Client: The target is a bacterial NIPSNAP protein, or one domain of it: MGEQGKTNIVAMWTATTPEQVDEGDRIFRSHAKWMEGHSRSGDTALLSYRISKGPRLTNPLDPSSERTGDTIFVLSEIYETPAGVTEHWRLATETWEDFPAFLDWSRDCGISTLHSGTVEHALW

The starting design is a 63-residue minibinder: SRNHTPEELGRLERGSQFLRVLGAPIRMMIEGADPEDEDDMRAIRKAMRYYRAHLEEYLELAS

The two are predicted to dock like this:
Amino acid sequence: MGEQGKTNIVAMWTATTPEQVDEGDRIFRSHAKWMEGHSRSGDTALLSYRISKGPRLTNPLDPSSERTGDTIFVLSEIYETPAGVTEHWRLATETWEDFPAFLDWSRDCGISTLHSGTVEHALW
Amino acid sequence: SRNHTPEELGRLERGSQFLRVLGAPIRMMIEGADPEDEDDMRAIRKAMRYYRAHLEEYLELAS
């Protein structure tokens, strides 16, 4: 059961201007590179990291519906335990050079989170 | 205080949601901290400075 029982951060942003899309692209290139240094062992281990990007649709239940012009970014991180989430935020605050820009961008785009969820089901 | 444009109201809504979101990791850091650990306390103080700055920007927009 792979990641079942592990701790998950999920966040979603909606970028509504080309400038916000470009900044999102820059932020997540920086974030992905910075995350390469996160520990992969022990109680704080990072187990999975994904950034996805796609158009916001006028009907989210119909993938062939028209695009609004907005772009959605989704981040999903899975940690061994909740201590990994705490350590992640400590490290971001102290060591990620783009953390202030990430905070500004998140405020401006709007952010929704599953901040510290449990992976209730995992296949394979 | 004044009436806000629809655009300003949207910014206020996103700002209030952002402050709620940012508060959660700060609470987690506080709850998990060893108060004798200078690294933990330094991180908390730095995160609180970011939070305060964003709160002040929000209150300015709301005024």
């Amino acid at each position: 059961m792979g990641e079942q029982g592990k701790t998950n951060i999920v966040a979603m942003w909606t970028a509504t201007t080309p400038e916000q899309v470009d900044e999102g692209d820059r932020i997540f290139r920086s974030h992905a590179k910075w995350m390469e240094g996160h520990s992969r062992s022990g109680d704080t281990a990072l187990l999975s990291y994904r950034i996805s990007k796609g158009p916001r649709l006028t009907n989210p239940l119909d993938p062939s519906s028209e695009r609004t012009g907005d772009t959605i970014f989704v981040l999903s991180e899975i940690y061994e335990t909740p201590a990994g989430v705490t350590e992640h935020w400590r490290l971001a605050t102290e060591t990620w050079e783009d953390f202030p820009a990430f905070l500004d961008w998140s405020r401006d785009c709007g952010i929704s989170t599953l901040h510290s969820g449990t992976v209730e089901h995992a296949l394979w | 205080s004044r009436n806000h444009t629809p655009e300003e109201l949207g910014r206020l809504e996103r700002g209030s949601q952002f402050l709620r979101v940012l508060g959660a990791p700060i609470r987690m850091m506080i709850e998990g901290a060893d108060p004798e650990d200078e690294d933990d306390m330094r991180a908390i103080r730095k995160a609180m400075r970011y939070y305060r700055a964003h709160l002040e920007e929000y209150l300015e927009l709301a005024s």

Where does it sit?

Consultant: Its two interface helices cover a helical stretch of the target, from Val85 to Cys109, with binder helix 1 also reaching the strand at Ile111 to Thr113 and the loop at His115. The structures are predicted, and every effect is computed from them rather than measured. Each swap is made on the working design, the best one so far.

Client: How would you classify R42Y?

Consultant: Predicted to reduce affinity. Arg42, on binder helix 2, forms a salt bridge with target Glu94. Uncharged tyrosine finds no lasting contact, and the backbone hydrogen bond from binder Ala43 to Glu94 also goes. Losing this hold on Glu94 is the likely cost, and Arg42 stays.

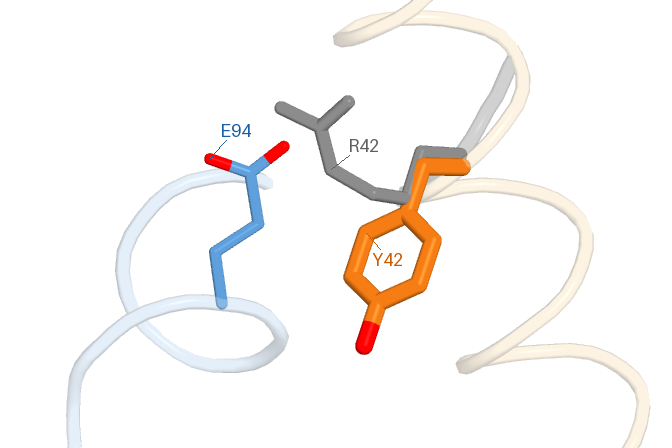
R42Y beside target Glu94, with the old side chain gray, the new one orange and the target's residues blue. Throughout, dashed lines are the polar contacts of just the one model drawn; the text counts only contacts that most of the models share.

Client: What's the binding verdict on Y50F?

Consultant: No real change is predicted. Either ring, on helix 2, rests against target Phe99, Pro100 and Leu103, so the hydroxyl seems dispensable on this nonpolar patch. Neutral swaps are not carried forward, so Tyr50 remains.

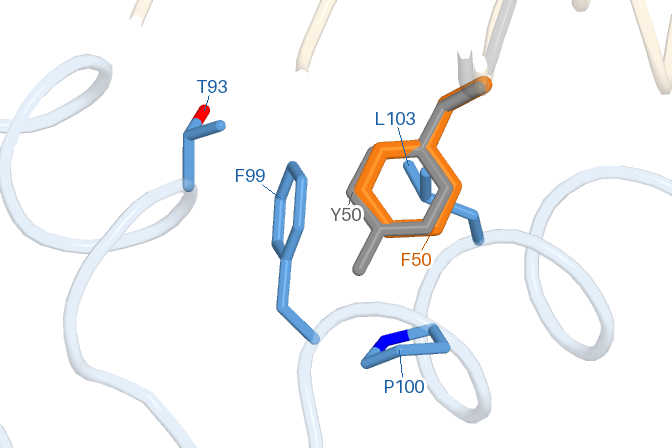
Y50F with target Phe99, Pro100 and Leu103.

Client: Does K46H bind more tightly than the working design?

Consultant: No, predicted binding is far weaker. Lys46 on helix 2 lies along target Thr93 and hydrogen-bonds to its backbone. Histidine only grazes Thr93, and binder Ala43 loses its contacts with target Glu94. The shorter, stiffer side chain probably lacks the reach.

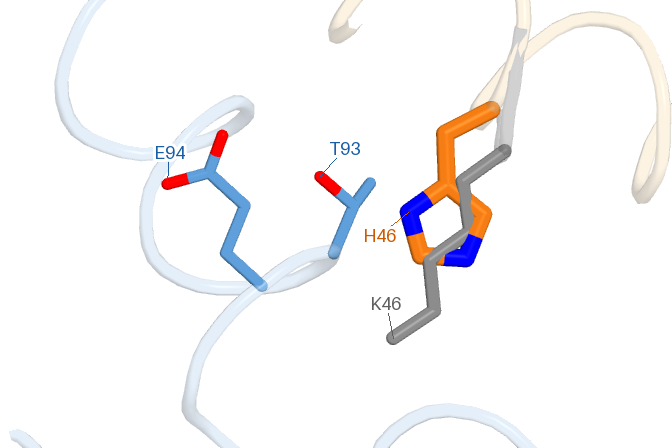
K46H near target Thr93 and Glu94.

Client: Is the D39A variant tighter or looser?

Consultant: Neither, as modelled. Aspartate and alanine at this helix 2 position both merely brush target Arg90, so the negative charge appears to add little.

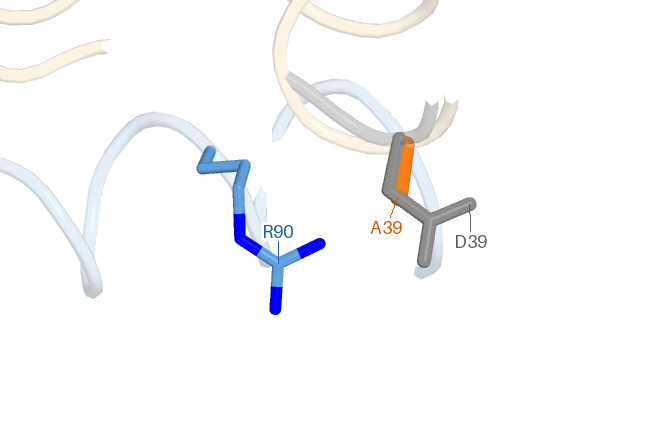
D39A next to target Arg90.

Client: Does Q17F enhance affinity, reduce it or leave it alone?

Consultant: It sharply reduces predicted affinity. Gln17 on helix 1 hydrogen-bonds to the backbone of target Ile111, and the variant cannot be placed reliably on the target. A bulky ring with no hydrogen-bonding group may fit poorly against that strand.

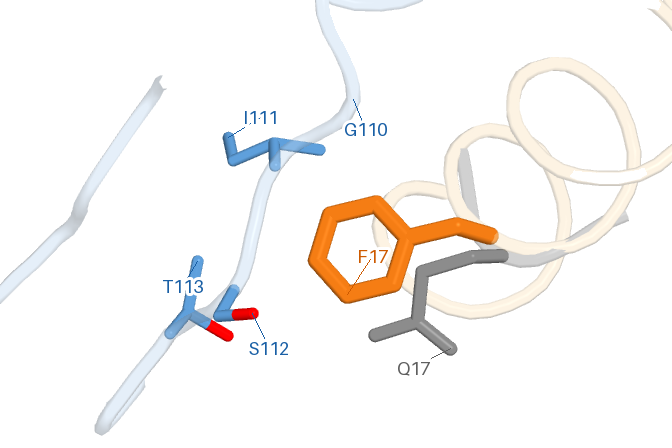
Q17F laid onto the earlier design's pose, with target Gly110 through Thr113.

Client: What's the verdict on F18Y?

Consultant: Unfavorable: much weaker binding is expected. Phe18 on helix 1 nestles against target Leu103, Ser106 and Arg107. With tyrosine, no dependable binding mode emerges. The added hydroxyl may find neither room nor a polar partner.

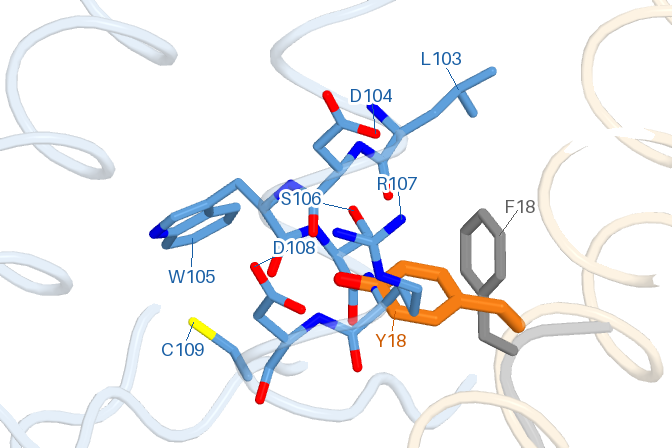
F18Y overlaid on the earlier design's pose, among target Leu103, Ser106 and Arg107.

Client: Does A43K tighten binding?

Consultant: No, it is computed to be far weaker. Ala43 on helix 2 sits against target Arg90 and Glu94, and the lysine variant's placement is uncertain. Lysine could in principle pair with Glu94, but it may be too long for the gap.

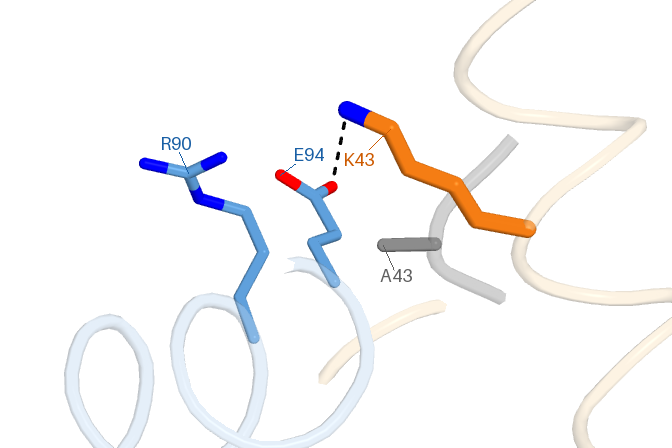
A43K with target Arg90 and Glu94.

Client: Is F18W a tighter or a looser binder?

Consultant: Far looser in the prediction, with no trustworthy arrangement to replace the fit of Phe18 against target Leu103, Ser106 and Arg107. Tryptophan, like tyrosine, is larger and more polar than phenylalanine, suggesting a snug nonpolar niche.

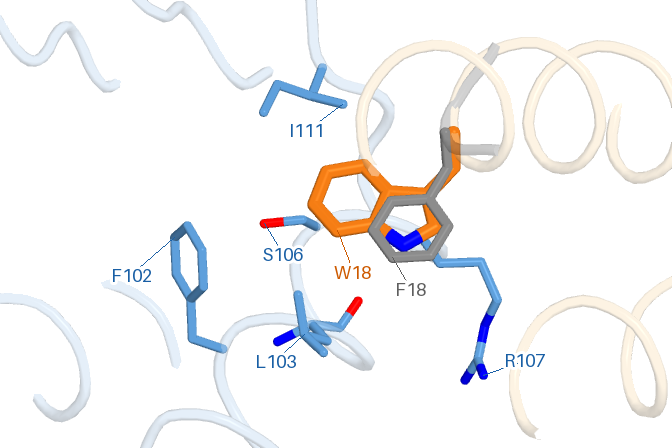
F18W superimposed on the earlier design's pose, near target Leu103, Ser106, Arg107 and Ile111.

Client: Which class does R14K fall into?

Consultant: Neutral for predicted affinity. On helix 1, lysine keeps arginine's hydrogen bond to the backbone of target Asp108 and its contacts with Cys109 and Gly110. Either long, positive donor seems to serve. Binder His54 loses touch with target Asp104 at no evident cost.

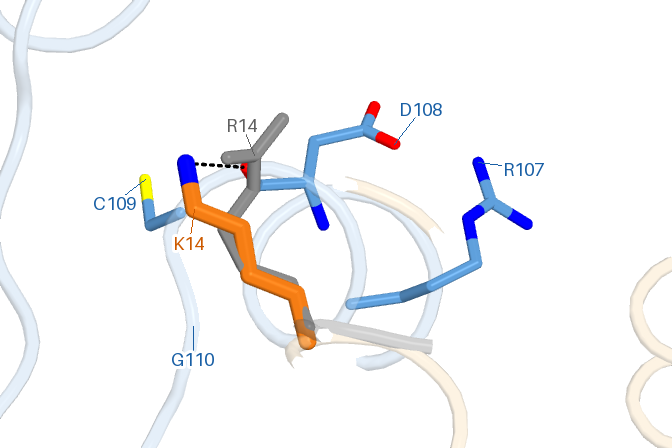
R14K alongside target Asp108, Cys109 and Gly110.

Client: And the verdict on P6E?

Consultant: Indifferent: modelled binding holds steady. Neither residue at this helix 1 position engages the target. The hydrogen bond from binder Gln17 to target Ile111 disappears, which suggests that losing that bond alone does not explain Q17F.

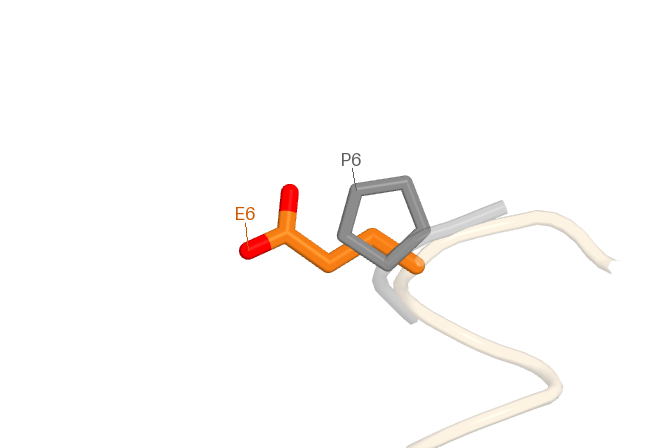
P6E, with no target residue close enough to draw.

Client: Does P25V bind more tightly?

Consultant: Yes, it is predicted to, and Val25 enters the working design. Pro25 on helix 1 touches target Trp89 and His115, while valine keeps only Trp89. Binder Met29 also leaves target Arg90, and binder Ala43 loses its hydrogen bond to target Glu94. These losses don't explain the gain. Valine may steady the helix by restoring the backbone NH that proline lacks.

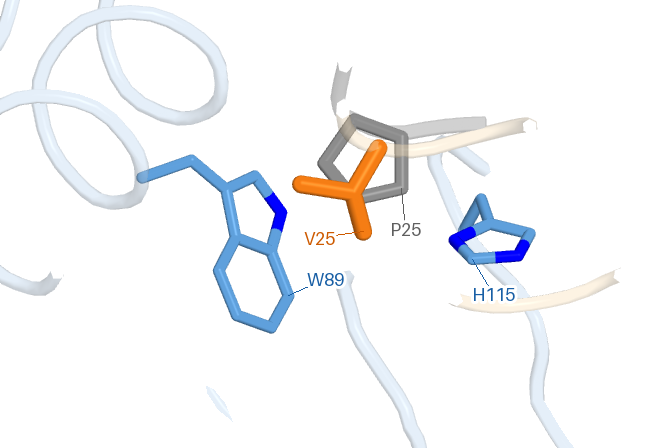
P25V beside target Trp89 and His115.

Client: Relative to that design, is H54Y tighter or looser?

Consultant: Tighter, by prediction, so Tyr54 is carried forward too. His54 on helix 2 contacts target Leu103, Asp104 and Arg107, hydrogen-bonding to Arg107. Tyrosine still leans on Leu103 and Arg107 but hydrogen-bonds instead to the backbone and side chain of Asp104. Its longer reach plausibly suits this partly greasy, partly polar surface.

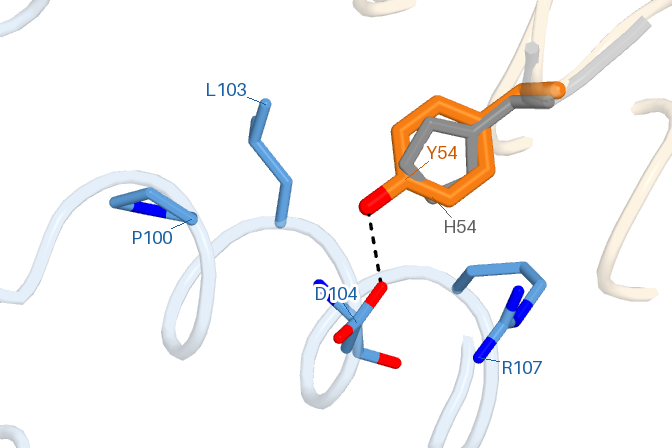
H54Y with target Leu103, Asp104 and Arg107.

Client: How do you classify M28L?

Consultant: Neutral, as computed. Met28 on helix 1 spans target Val85 and His115. Leucine retains just His115, while binder Glu57 gains packing against target Arg107. The Val85 contact looks expendable.

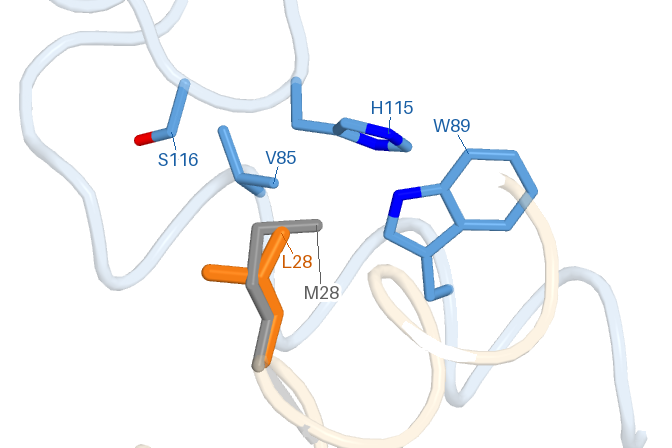
M28L near target Val85 and His115.

Client: What's the call on E31D?

Consultant: No real change in expected binding. Neither acid at this helix 1 position has a steady target partner, so length probably matters little. Binder Glu57 again settles against target Arg107 without apparent benefit.

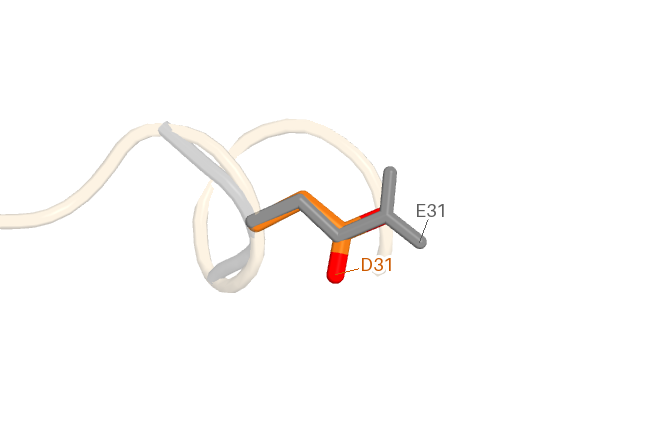
E31D, with no target residue within drawing range.

Client: Does A43E hold the target more tightly?

Consultant: No, predicted binding is much weaker. Alanine fits against target Arg90 and Glu94, whereas the glutamate variant has no convincing placement. Since both charges fare badly here, size is the likelier problem.

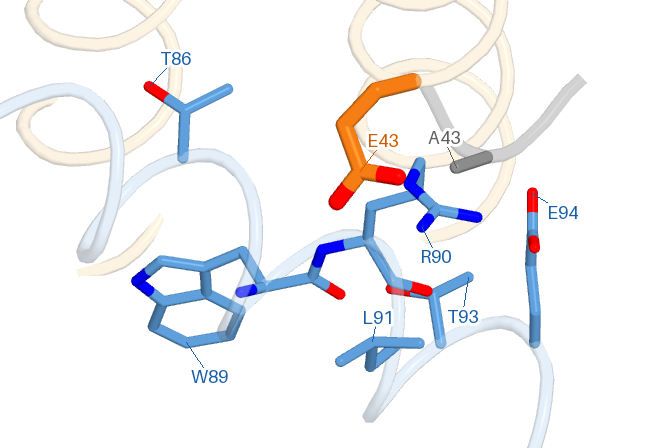
A43E amid target Trp89, Arg90, Thr93 and Glu94.

Client: Tighter or looser for M28Q?

Consultant: Neither; modelled affinity matches the working design. Glutamine gives up target Val85, keeps His115, and hydrogen-bonds to Trp89 and, through its own backbone, to Thr86. Binder Phe18 also picks up target Ile111. The new bonds may only repay the cost of taking polar groups out of water, and Met28 stays.

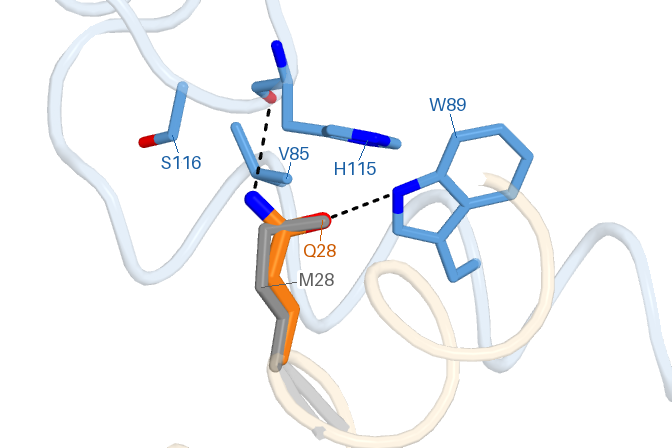
M28Q with target Val85, Trp89 and His115.

Client: Is R14W enhancing, reducing or neutral?

Consultant: Affinity-reducing, in the prediction. Tryptophan spreads over target Thr16, Asp108, Cys109 and Gly110, and binder Glu57 adds packing with target Arg107, but the hydrogen bond to the Asp108 backbone is gone. That bond or the positive charge, both kept by lysine, seems worth more than broader contact.

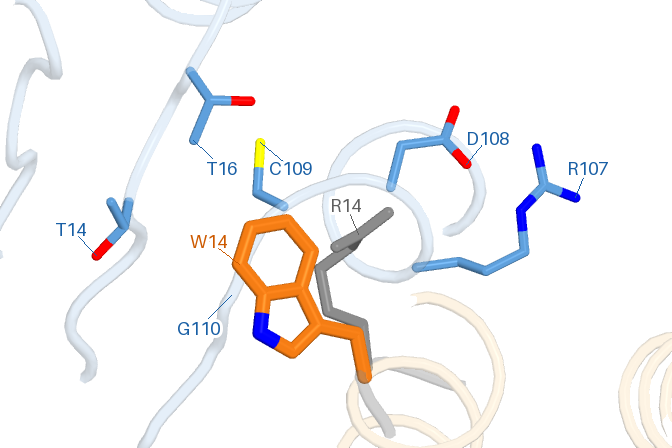
R14W near target Thr16, Asp108, Cys109 and Gly110.

Client: What's the verdict on D39A with Val25 and Tyr54 in place?

Consultant: Indifferent again for predicted binding. Both side chains still only skim target Arg90, consistent with a position on the fringe of the interface.

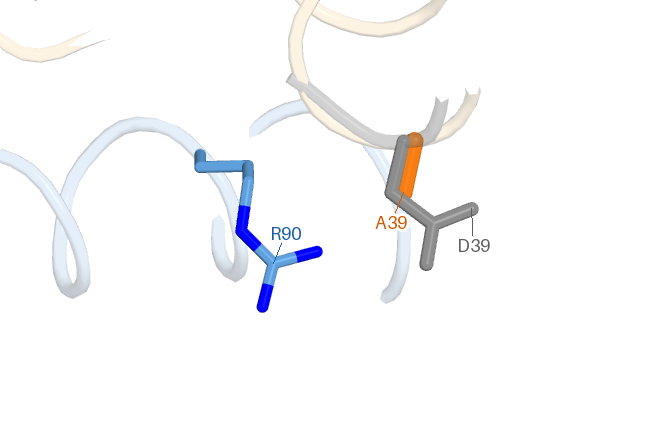
D39A beside target Arg90.

Client: Does V25P bind more tightly than the working design?

Consultant: No, binding is predicted to weaken, so Val25 stays. Proline touches target His115 again as well as Trp89, but binder Val21 loses His115, and binder Met29 shifts from target Trp89 to Arg90. Binder Glu57 also gains contact with target Arg107. Valine may therefore help through how it seats its neighbors on helix 1.

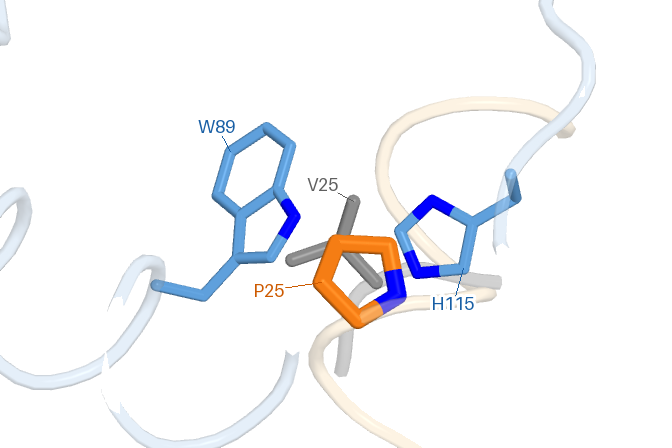
V25P with target Trp89 and His115.

Client: Which design comes out best overall?

Consultant: P25V+H54Y, which has a confidently modelled interface and is predicted to bind far better than the start: SRNHTPEELGRLERGSQFLRVLGAVIRMMIEGADPEDEDDMRAIRKAMRYYRAYLEEYLELAS

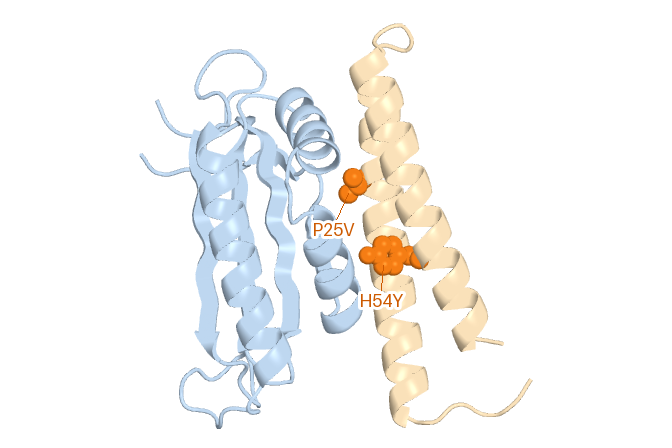
The whole final complex, with the target pale blue, the binder pale orange and the side chains of binder Val25 and Tyr54 as orange spheres.

Client: So what does this target want from a binder?

Consultant: The predictions favor aromatic rings around target Leu103. That means phenylalanine at binder position 18, tyrosine or phenylalanine at 50, and at 54 a tyrosine able to hydrogen-bond to target Asp104. Near target Trp89 and His115, they favor valine at binder position 25, flanked by nonpolar Val21 and Met29, although those neighbors are untested.

They also favor long, positive binder side chains: arginine or lysine at 14 for the backbone of target Asp108, Lys46 for the backbone of target Thr93, and Arg42 for target Glu94. Binder Asp40 and Glu57 add salt bridges to target Arg90 and Arg107 respectively, though no swap isolates their value.

On the binder, the predictions disfavor larger rings at 18, long charged residues in place of Ala43, phenylalanine at 17, proline at 25, and the rings tried at 14, 42 and 46. Positions 6, 28, 31 and 39 tolerate the swaps tried, but show no predicted gain from them.